Fitting a nanobody to the strands of a ribosome-associated protein

An exposed stretch of beta sheet poses an awkward chemical problem. Greasy side chains lie next to charged ones, so a binder has to cover the first kind without stranding the second. Our target, a bacterial ribosome-associated protein of the HPF/RaiA family, has such a site, with leucine, alanine and tyrosine among arginines and acidic residues.

Target sequence: MQLQINTDSSLKVHDSESEQLRRIIDGALGRFEDRITRVELYLSDENALRGGQDDKRCLLEARLEGHDPIAASHLGATVILAVEGAADKMARAIESDIGRRRDLERKPRESR

Starting nanobody: EVQLVESGGGLVQAGGSLRLSCVASGILSKDGLHAWYRQPPGNERDWVATIIGDTTFYADSVKGRFTVSRDNAKNTLYLQMNSLEPEDTATYYCWDEGNRIWGQGTLVTVSS

Folding the sequences together gives this model.
């Protein structure tokens, strides 16, 4: 599973923070690594000019082998919280997609 | 139920521009995640650009050339594509996270 971390000019992510983000993604999505070929992680500060709570945005985009790509996003008060929220949402989305496909394979087709 | 319909594709010479539209049959959340993807002939569907609220994200391959925008009054997502290159040839799809639906796609062919 390939992970690319992207930030806009308003956010700085140091090397130690990058390692922590990689651990979060691996923890949430690692069980799907045979299906995930690439994950793009994007960070932005949506209230950089005005200030406020829950102003860090994480966007995750995952390419899945043999499936449509999945995206998820989360606003959090910190970069870590935003990434954790997005990763949790993505994990749930992937699990739901896997479960739906498994159900279709086990059930008779409606037509034909 | 929400449906997405892309339009604006066609044949264009390298260096040219196109503007794609994606019209929704229902109201899209202004804070929701909406995205453009593309599928080159014989390849998997790749992420192009995402808009969440007022925040935009772009794949490195299109950054500076493509612009995603949304007109909430018209329930329409746009992709402005400038400086088109033959490798931009693909079927372009819009996607709505809230309803987890894809459009039907619109073909863009860039000739040299």
């Amino acid at each position: 599973m390939q992970l690319q971390i992207n930030t806009d000019s308003s956010l700085k992510v140091h090397d130690s923070e990058s390692e922590q983000l990689r651990r979060i993604i691996d923890g949430a999505l690692g069980r799907f690594e045979d299906r995930i070929t690439r994950v793009e992680l994007y960070l932005s500060d949506e209230n950089a000019l005005r200030g406020g709570q829950d102003d860090k945005r994480c966007l995750l985009e995952a390419r899945l082998e043999g499936h449509d790509p999945i995206a998820a996003s989360h606003l959090g008060a910190t970069v870590i919280l935003a990434v954790e929220g997005a990763a949790d949402k993505m994990a749930r989305a992937i699990e739901s997609d896997i479960g739906r496909r498994r159900d279709l394979e086990r059930k008779p087709r409606e037509s034909r | 139920e929400v449906q997405l319909v892309e339009s604006g594709g066609g044949l264009v010479q390298a260096g040219g521009s196109l503007r794609l539209s994606c019209v929704a049959s229902g109201i899209l959340s202004k804070d929701g995640l909406h995205a453009w993807y593309r599928q080159p002939p014989g390849n998997e569907r790749d992420w192009v650009a995402t808009i969440i609220g007022d925040t935009t994200f772009y794949a490195d391959s299109v950054k500076g050339r493509f612009t995603v925008s949304r007109d909430n009054a018209k329930n329409t997502l746009y992709l402005q594509m400038n400086s088109l290159e033959p490798e931009d040839t693909a079927t372009y799809y819009c996607w709505d996270e809230g309803n987890r639906i894809w459009g039907q796609g619109t073909l863009v062919t860039v000739s040299s």

Every structure and outcome here is a computed prediction, not a measurement. Residues are numbered sequentially along each chain, not by an antibody scheme.

At the start, the binder's CDR2 loop lies across target strand residues Tyr42, Ser44, Arg57 and Leu59. CDR1 and CDR3 reach target Ala71, while framework residues cover the target loop at Asp68 and Pro69. Each mutant is made from the best binder so far, called the template.

Problem: Does Ile52→Phe + Thr55→Ile + Tyr58→Asn + Glu97→Arg impair binding? In CDR2, Ile52 rests on target Arg57 and Leu59, Thr55 hydrogen-bonds to target Glu46, and Tyr58 grazes target Tyr42. Glu97 in CDR3 skims target Ala71 through Ser73.

Solution: Yes, predicted binding is impaired. The mutant has no reliable placement, so its contacts cannot tell us which mutation is responsible.

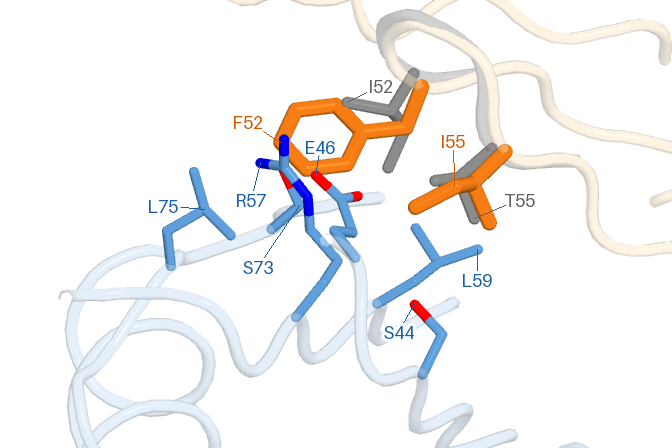
Ile52→Phe and Thr55→Ile overlaid on the template's pose, with old side chains gray, new ones orange, and target residues including Glu46, Arg57 and Leu59 blue. Each close-up shows one of several predicted models, with close polar atoms joined by dashes; the text follows the consensus of the predictions, so the two can differ.

Problem: Is the Ile52→Ser mutant a stronger binder? It shortens the CDR2 side chain lying against target Arg57 and Leu59.

Solution: Yes, it is predicted to be much stronger, and it becomes the template. Ser52 hydrogen-bonds to target Ser73, and binder Leu33 picks up target Ala72, though the two chains' Arg100 residues now bring like charges together. A smaller residue probably lets the loop settle better against the strands.

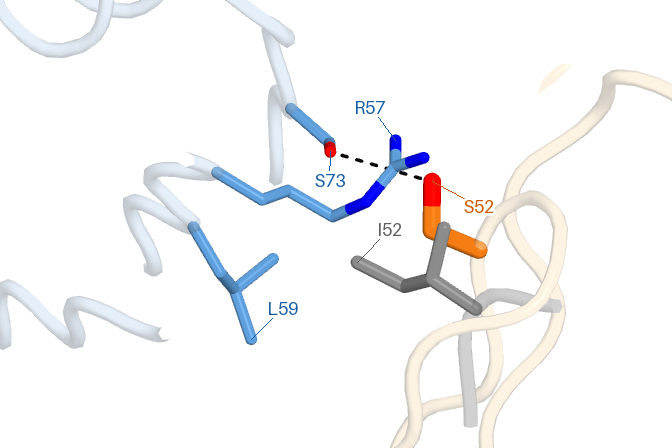
Ile52→Ser beside target Arg57, Leu59 and Ser73.

Problem: How does Asp54→Ser affect the bound state? This CDR2 aspartate only brushes target Glu46.

Solution: The modelled bound state is essentially unaltered, and the template stays. Serine is just as peripheral, which may be why removing a negative charge near the glutamate matters little.

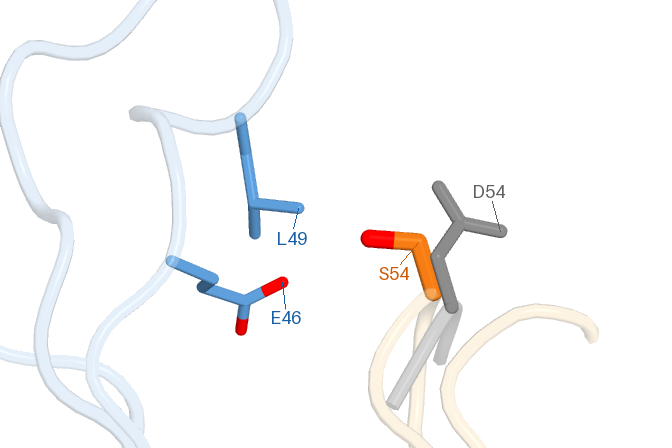
Asp54→Ser near target Glu46 and Leu49.

Problem: Does Gly53→Glu + Asp54→Ser + Glu97→Asn impair binding? Gly53 and Asp54 lightly touch target Arg57 and Glu46, respectively. Glu97 now sits against target Ala71 and hydrogen-bonds to its backbone.

Solution: No, predicted binding is left intact, and the template is kept. Glu53 forms a salt bridge with target Arg57, and Asn97 preserves the Ala71 contacts. Binder Arg100 meets target Ile70 and escapes the nearby positive charge. These attractive-looking changes add up to no clear gain.

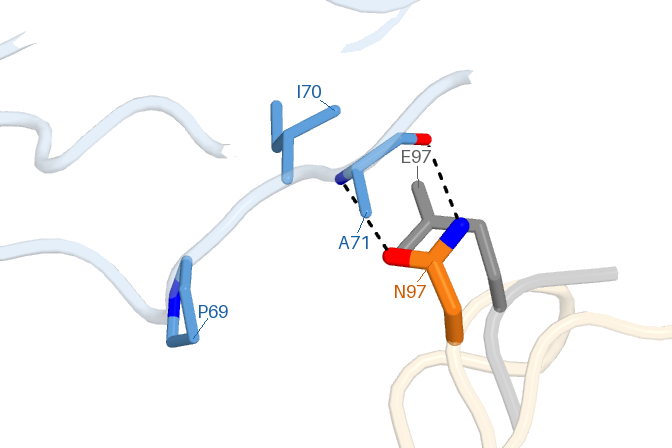
Glu97→Asn beside target Pro69, Ile70 and Ala71.

Problem: Is the His34→Asn mutant a stronger binder? This CDR1 histidine has no lasting contact with the target.

Solution: No, it is expected to bind about as well and is not adopted. Asn34 also stays out of the interface. A salt bridge appears between binder Arg100 and target Asp97, without evident benefit.

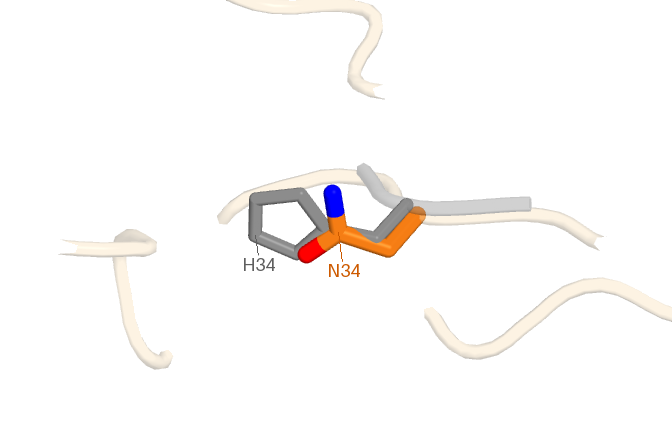
His34→Asn, with no target residue near enough to draw.

Problem: What does Leu33→Ala + Ser52→Leu + Glu97→Gln do to the bound state? Leu33 in CDR1 covers target Ala71 and Ala72, while Ser52 and Glu97 hydrogen-bond to target Ser73 and the Ala71 backbone.

Solution: The computed bound state is strongly destabilised, with no dependable binding arrangement. Renewed bulk at binder position 52 could contribute, but the three mutations cannot be separated.

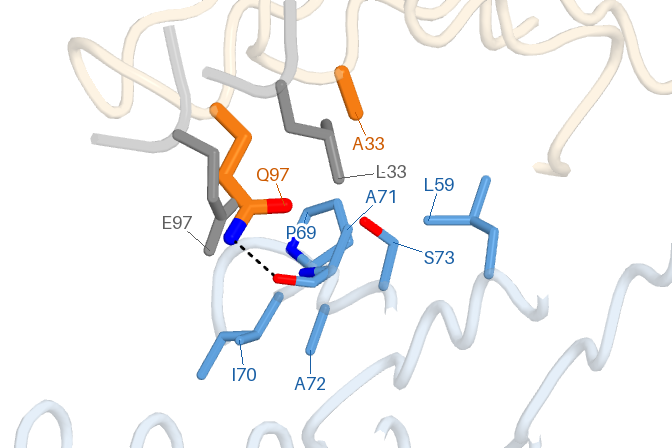
Glu97→Gln and Leu33→Ala with target Leu59 and Pro69 through Ser73.

Problem: Does Ser52→Arg impair binding? The serine supplies the hydrogen bond to target Ser73.

Solution: Yes, predicted binding is severely impaired, and no convincing complex emerges. Arginine is probably too long for this spot, and it would bring a positive charge close to target Arg57.

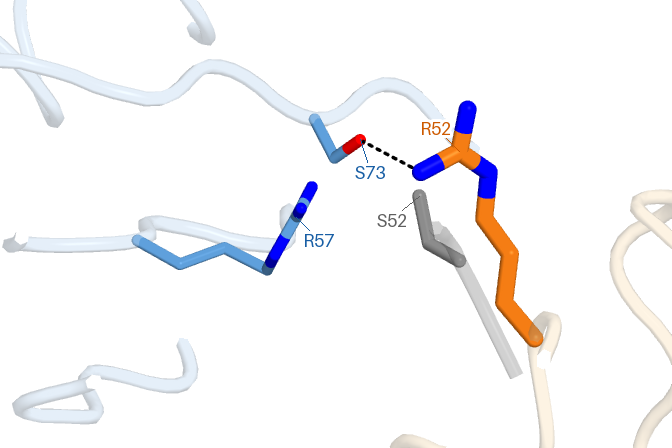
Ser52→Arg with target Arg57 and Ser73.

Problem: Is the Phe57→Tyr mutant a stronger binder? This CDR2 ring lies across target Tyr42, Ser44, Arg57 and Leu59.

Solution: No, it is predicted to be much weaker, and its position on the target becomes uncertain. Tyrosine adds only a hydroxyl, suggesting that the ring's snug surroundings lack either the room or a bonding partner for that group.

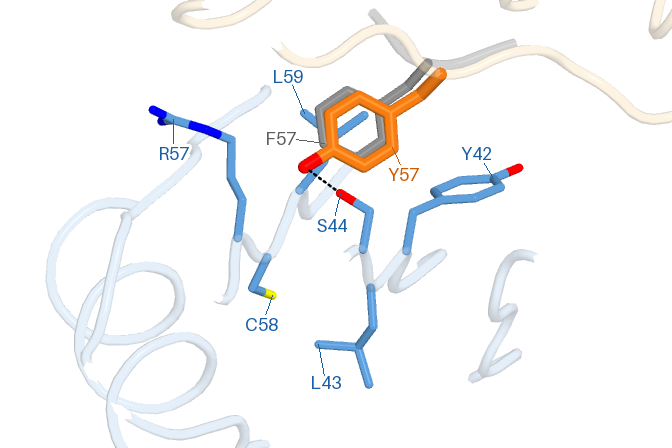
Phe57→Tyr among target Tyr42, Ser44, Arg57 and Leu59.

Problem: How would you characterise the impact of Phe57→Asp + Glu97→Asp + Arg100→Lys on the bound state? Phe57 covers the target's Tyr42 and Leu59 patch. In CDR3, Glu97 and Arg100 hydrogen-bond to the target backbone at Ala71 and Pro69.

Solution: The modelled bound state is greatly destabilised, leaving no trustworthy contacts to inspect. Trading a well-packed ring for a small charged group is a plausible cost, although the shorter CDR3 side chains may also miss their partners.

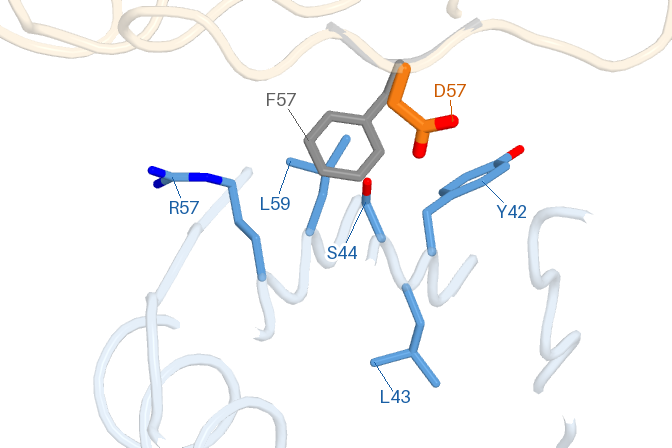
Phe57→Asp overlaid on the template's pose, near target Tyr42, Ser44, Arg57 and Leu59.

Problem: Does Thr50→Leu + Gly53→Tyr + Trp95→Val + Arg100→Leu impair binding? In CDR2, Thr50 touches target Leu59 and Gly53 grazes target Arg57. In CDR3, Trp95 leans on target Asp68 and Arg100 bonds to the backbone of target Pro69.

Solution: Yes, computed binding falls sharply, and the mutant cannot be placed with confidence. Crowding in CDR2 and a lost grip on the target loop are both possible causes.

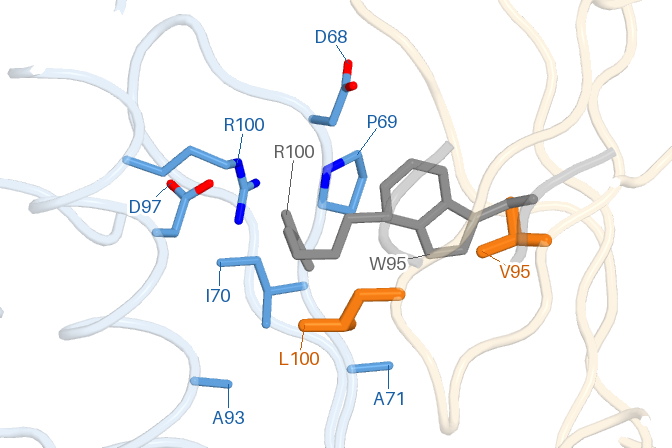
Arg100→Leu and Trp95→Val near target Asp68, Pro69, Ile70 and Asp97.

Problem: Is the Ser52→Val + Asp54→Ser + Glu97→Asn + Gly98→Asp mutant a stronger binder? Ser52 bonds to target Ser73, Asp54 brushes target Glu46, and Glu97 holds the backbone of target Ala71. Gly98 in CDR3 has no regular partner.

Solution: Yes, it is predicted to be stronger, and all four mutations enter the template. Val52 nestles against target Arg57 and Ser73, Asn97 keeps the backbone bond, and Ser54 and Asp98 make little or no contact. Binder Arg100 trades its bond to target Pro69 for contact with Ile70 and a salt bridge to target Asp97. Since Ser54 and Asn97 appear in an earlier neutral mutant, Val52 or Asp98 may matter more, but neither is tested alone.

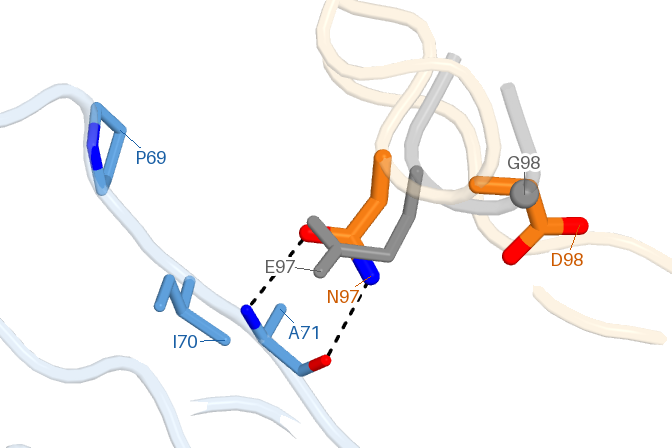
Glu97→Asn and Gly98→Asp with target Pro69, Ile70 and Ala71.

Problem: How does Thr50→Gln affect the bound state? The threonine sits against target Leu59.

Solution: The predicted bound state is strongly destabilised. Gln50 still touches Leu59, so the contacts alone do not explain the drop. A longer, more polar side chain may fit poorly beside that leucine.

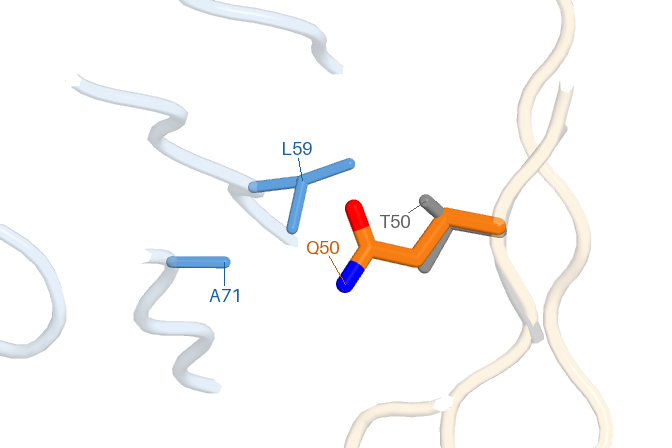
Thr50→Gln with target Leu59 and Ala71.

Problem: Does Asn97→Val impair binding? The asparagine rests on target Ala71 and hydrogen-bonds to its backbone.

Solution: Yes, modelled binding is badly impaired. Val97 still touches Ala71, and binder Leu33 gains contact with target Ser73, but the hydrogen bond is gone. Both glutamate and asparagine can support that bond here, so its loss is the likely cause.

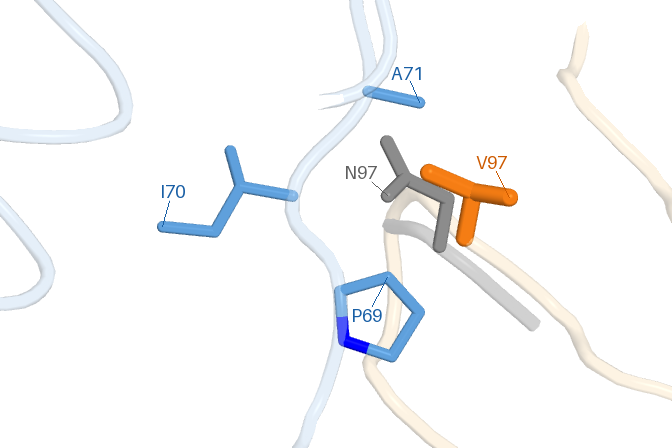
Asn97→Val beside target Pro69, Ile70 and Ala71.

Problem: Is the Ser29→Ile + His34→Tyr + Gly53→Glu mutant a stronger binder? In this template, neither the two CDR1 residues nor Gly53 in CDR2 consistently touches the target.

Solution: Yes, it is computed to be stronger and becomes the template. Glu53 lies along target Arg57 and forms a salt bridge with it, while Ile29 and Tyr34 stay off the interface. The charge pair is a tempting explanation, but it also forms in an earlier neutral mutant, so its new surroundings or the CDR1 mutations may contribute.

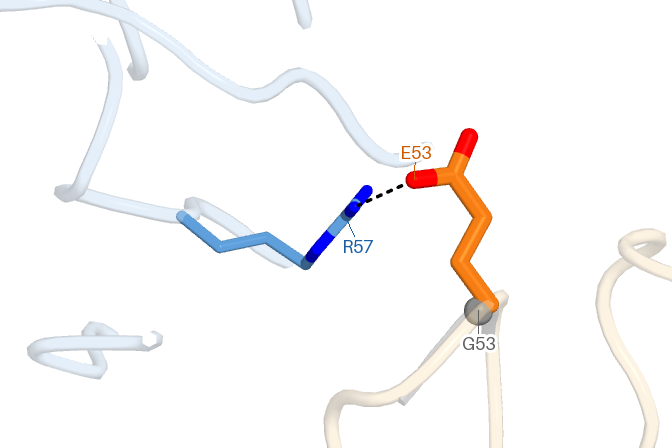
Gly53→Glu with target Arg57.

Problem: What does Ser54→Arg + Thr55→Gly + Phe57→Ser + Arg100→His do to the bound state? Ser54 now hydrogen-bonds to target Glu46, and Thr55 to target Glu46 and Arg57. Phe57 spans the target strands around Tyr42 and Leu59, and binder Arg100 bonds to the target backbone at Asp68 and Pro69.

Solution: The modelled bound state is greatly destabilised. Gly55 scarcely reaches its former partners, and Ser57 retains only target Leu59. Binder Val52 loses its packing and Glu53 its salt bridge. New contacts appear, including a backbone hydrogen bond from Arg54 to target Arg57 and packing of His100 against target Ile70, Asp97 and Arg100, but they apparently cannot offset the loosened CDR2.

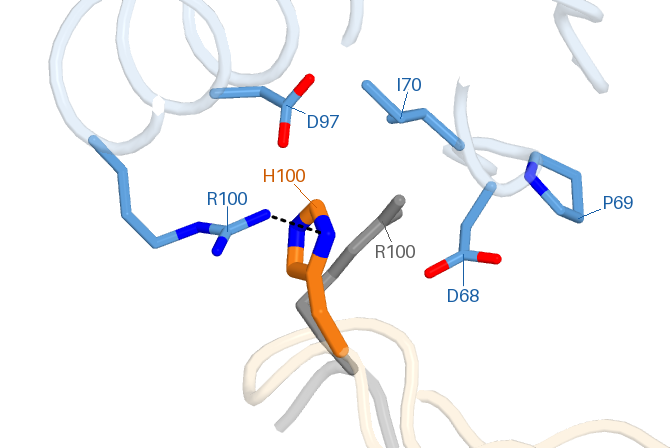
Binder Arg100→His with target Asp68, Pro69, Ile70, Asp97 and Arg100.

Problem: Does Leu33→Arg + Val52→Gly + Phe57→Leu impair binding? Leu33 covers target Ala71 and Ala72, Val52 meets target Arg57 and Ser73, and Phe57 lies on the target's Tyr42 and Leu59 patch.

Solution: Yes, predicted binding suffers heavily, and no clear binding geometry remains. Three nonpolar contacts change at once, so lost packing is a reasonable guess.

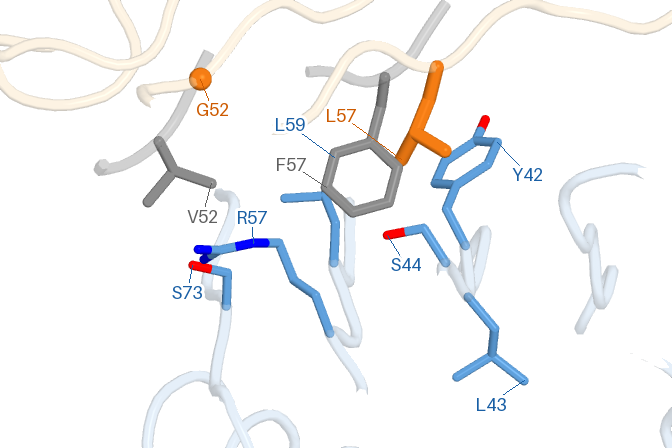
Phe57→Leu and Val52→Gly near target Tyr42, Arg57, Leu59 and Ser73.

Problem: Is the Leu33→Val mutant a stronger binder? It trims the CDR1 side chain over target Ala71 and Ala72.

Solution: No, it is expected to bind about as well, and the template keeps leucine. Val33 only skims target Leu59, Ala71 and Ser73, suggesting that close packing here is not essential.

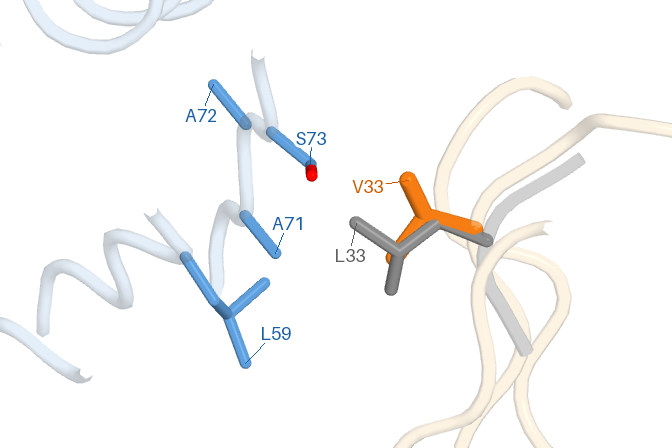
Leu33→Val with target Leu59, Ala71, Ala72 and Ser73.

Problem: How would you characterise the impact of Thr50→Val + Glu53→Tyr + Thr55→Gln + Arg100→Ala on the bound state? Thr50 touches target Leu59, Glu53 pairs with target Arg57, and Thr55 bonds to target Glu46 and Arg57. Binder Arg100 holds the target backbone at Asp68 and Pro69.

Solution: The computed bound state is strongly destabilised, with no reliable placement. Disturbing several polar contacts together is the probable cause, though no single mutation can be blamed.

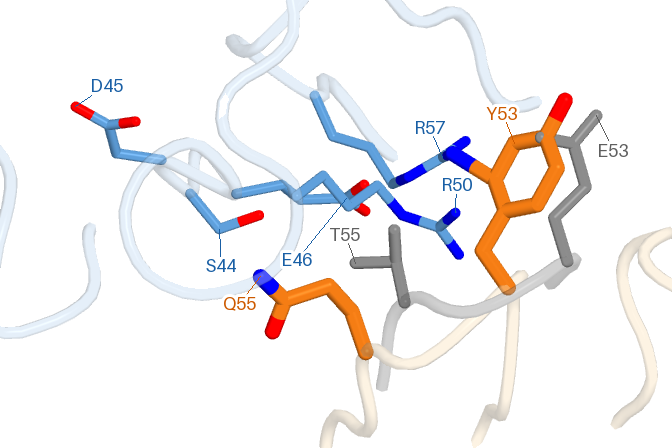
Thr55→Gln and Glu53→Tyr near target Ser44, Glu46 and Arg57.

The best design overall carries Ser29→Ile + His34→Tyr + Ile52→Val + Gly53→Glu + Asp54→Ser + Glu97→Asn + Gly98→Asp. It is predicted to bind far better than the starting nanobody, with moderate confidence in the modelled interface.

Final sequence: EVQLVESGGGLVQAGGSLRLSCVASGILIKDGLYAWYRQPPGNERDWVATIVESTTFYADSVKGRFTVSRDNAKNTLYLQMNSLEPEDTATYYCWDNDNRIWGQGTLVTVSS

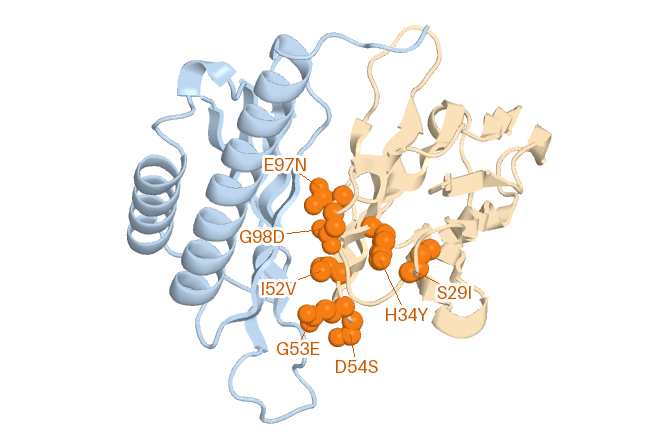
The final complex, with the target pale blue, the binder pale orange and side chains that differ from the start as orange spheres.

So what does this target want? The predictions favor a closely fitted CDR2. Binder position 57 calls for phenylalanine over target Tyr42, Leu43, Ser44, Arg57 and Leu59, where even tyrosine is costly. Binder position 52 suits a compact side chain such as serine or valine, and position 50 prefers threonine to glutamine. Around this core, binder Glu53, Ser54 and Thr55 offer polar partners to target Arg57 and Glu46, though none is shown to help by itself.

Across the site, the predictions favor asparagine or glutamate at binder position 97, hydrogen-bonded to the backbone of target Ala71. Binder Tyr37, Trp95, Arg100 and Trp102 hold the target's Asp68 and Pro69 loop, although their individual worth is untested. Binder positions 33, 34 and 54 tolerate modest changes. The things to avoid are bulk or positive charge at 52, replacing the phenylalanine at 57, a long polar side chain at 50, and a side chain at 97 that cannot hydrogen-bond.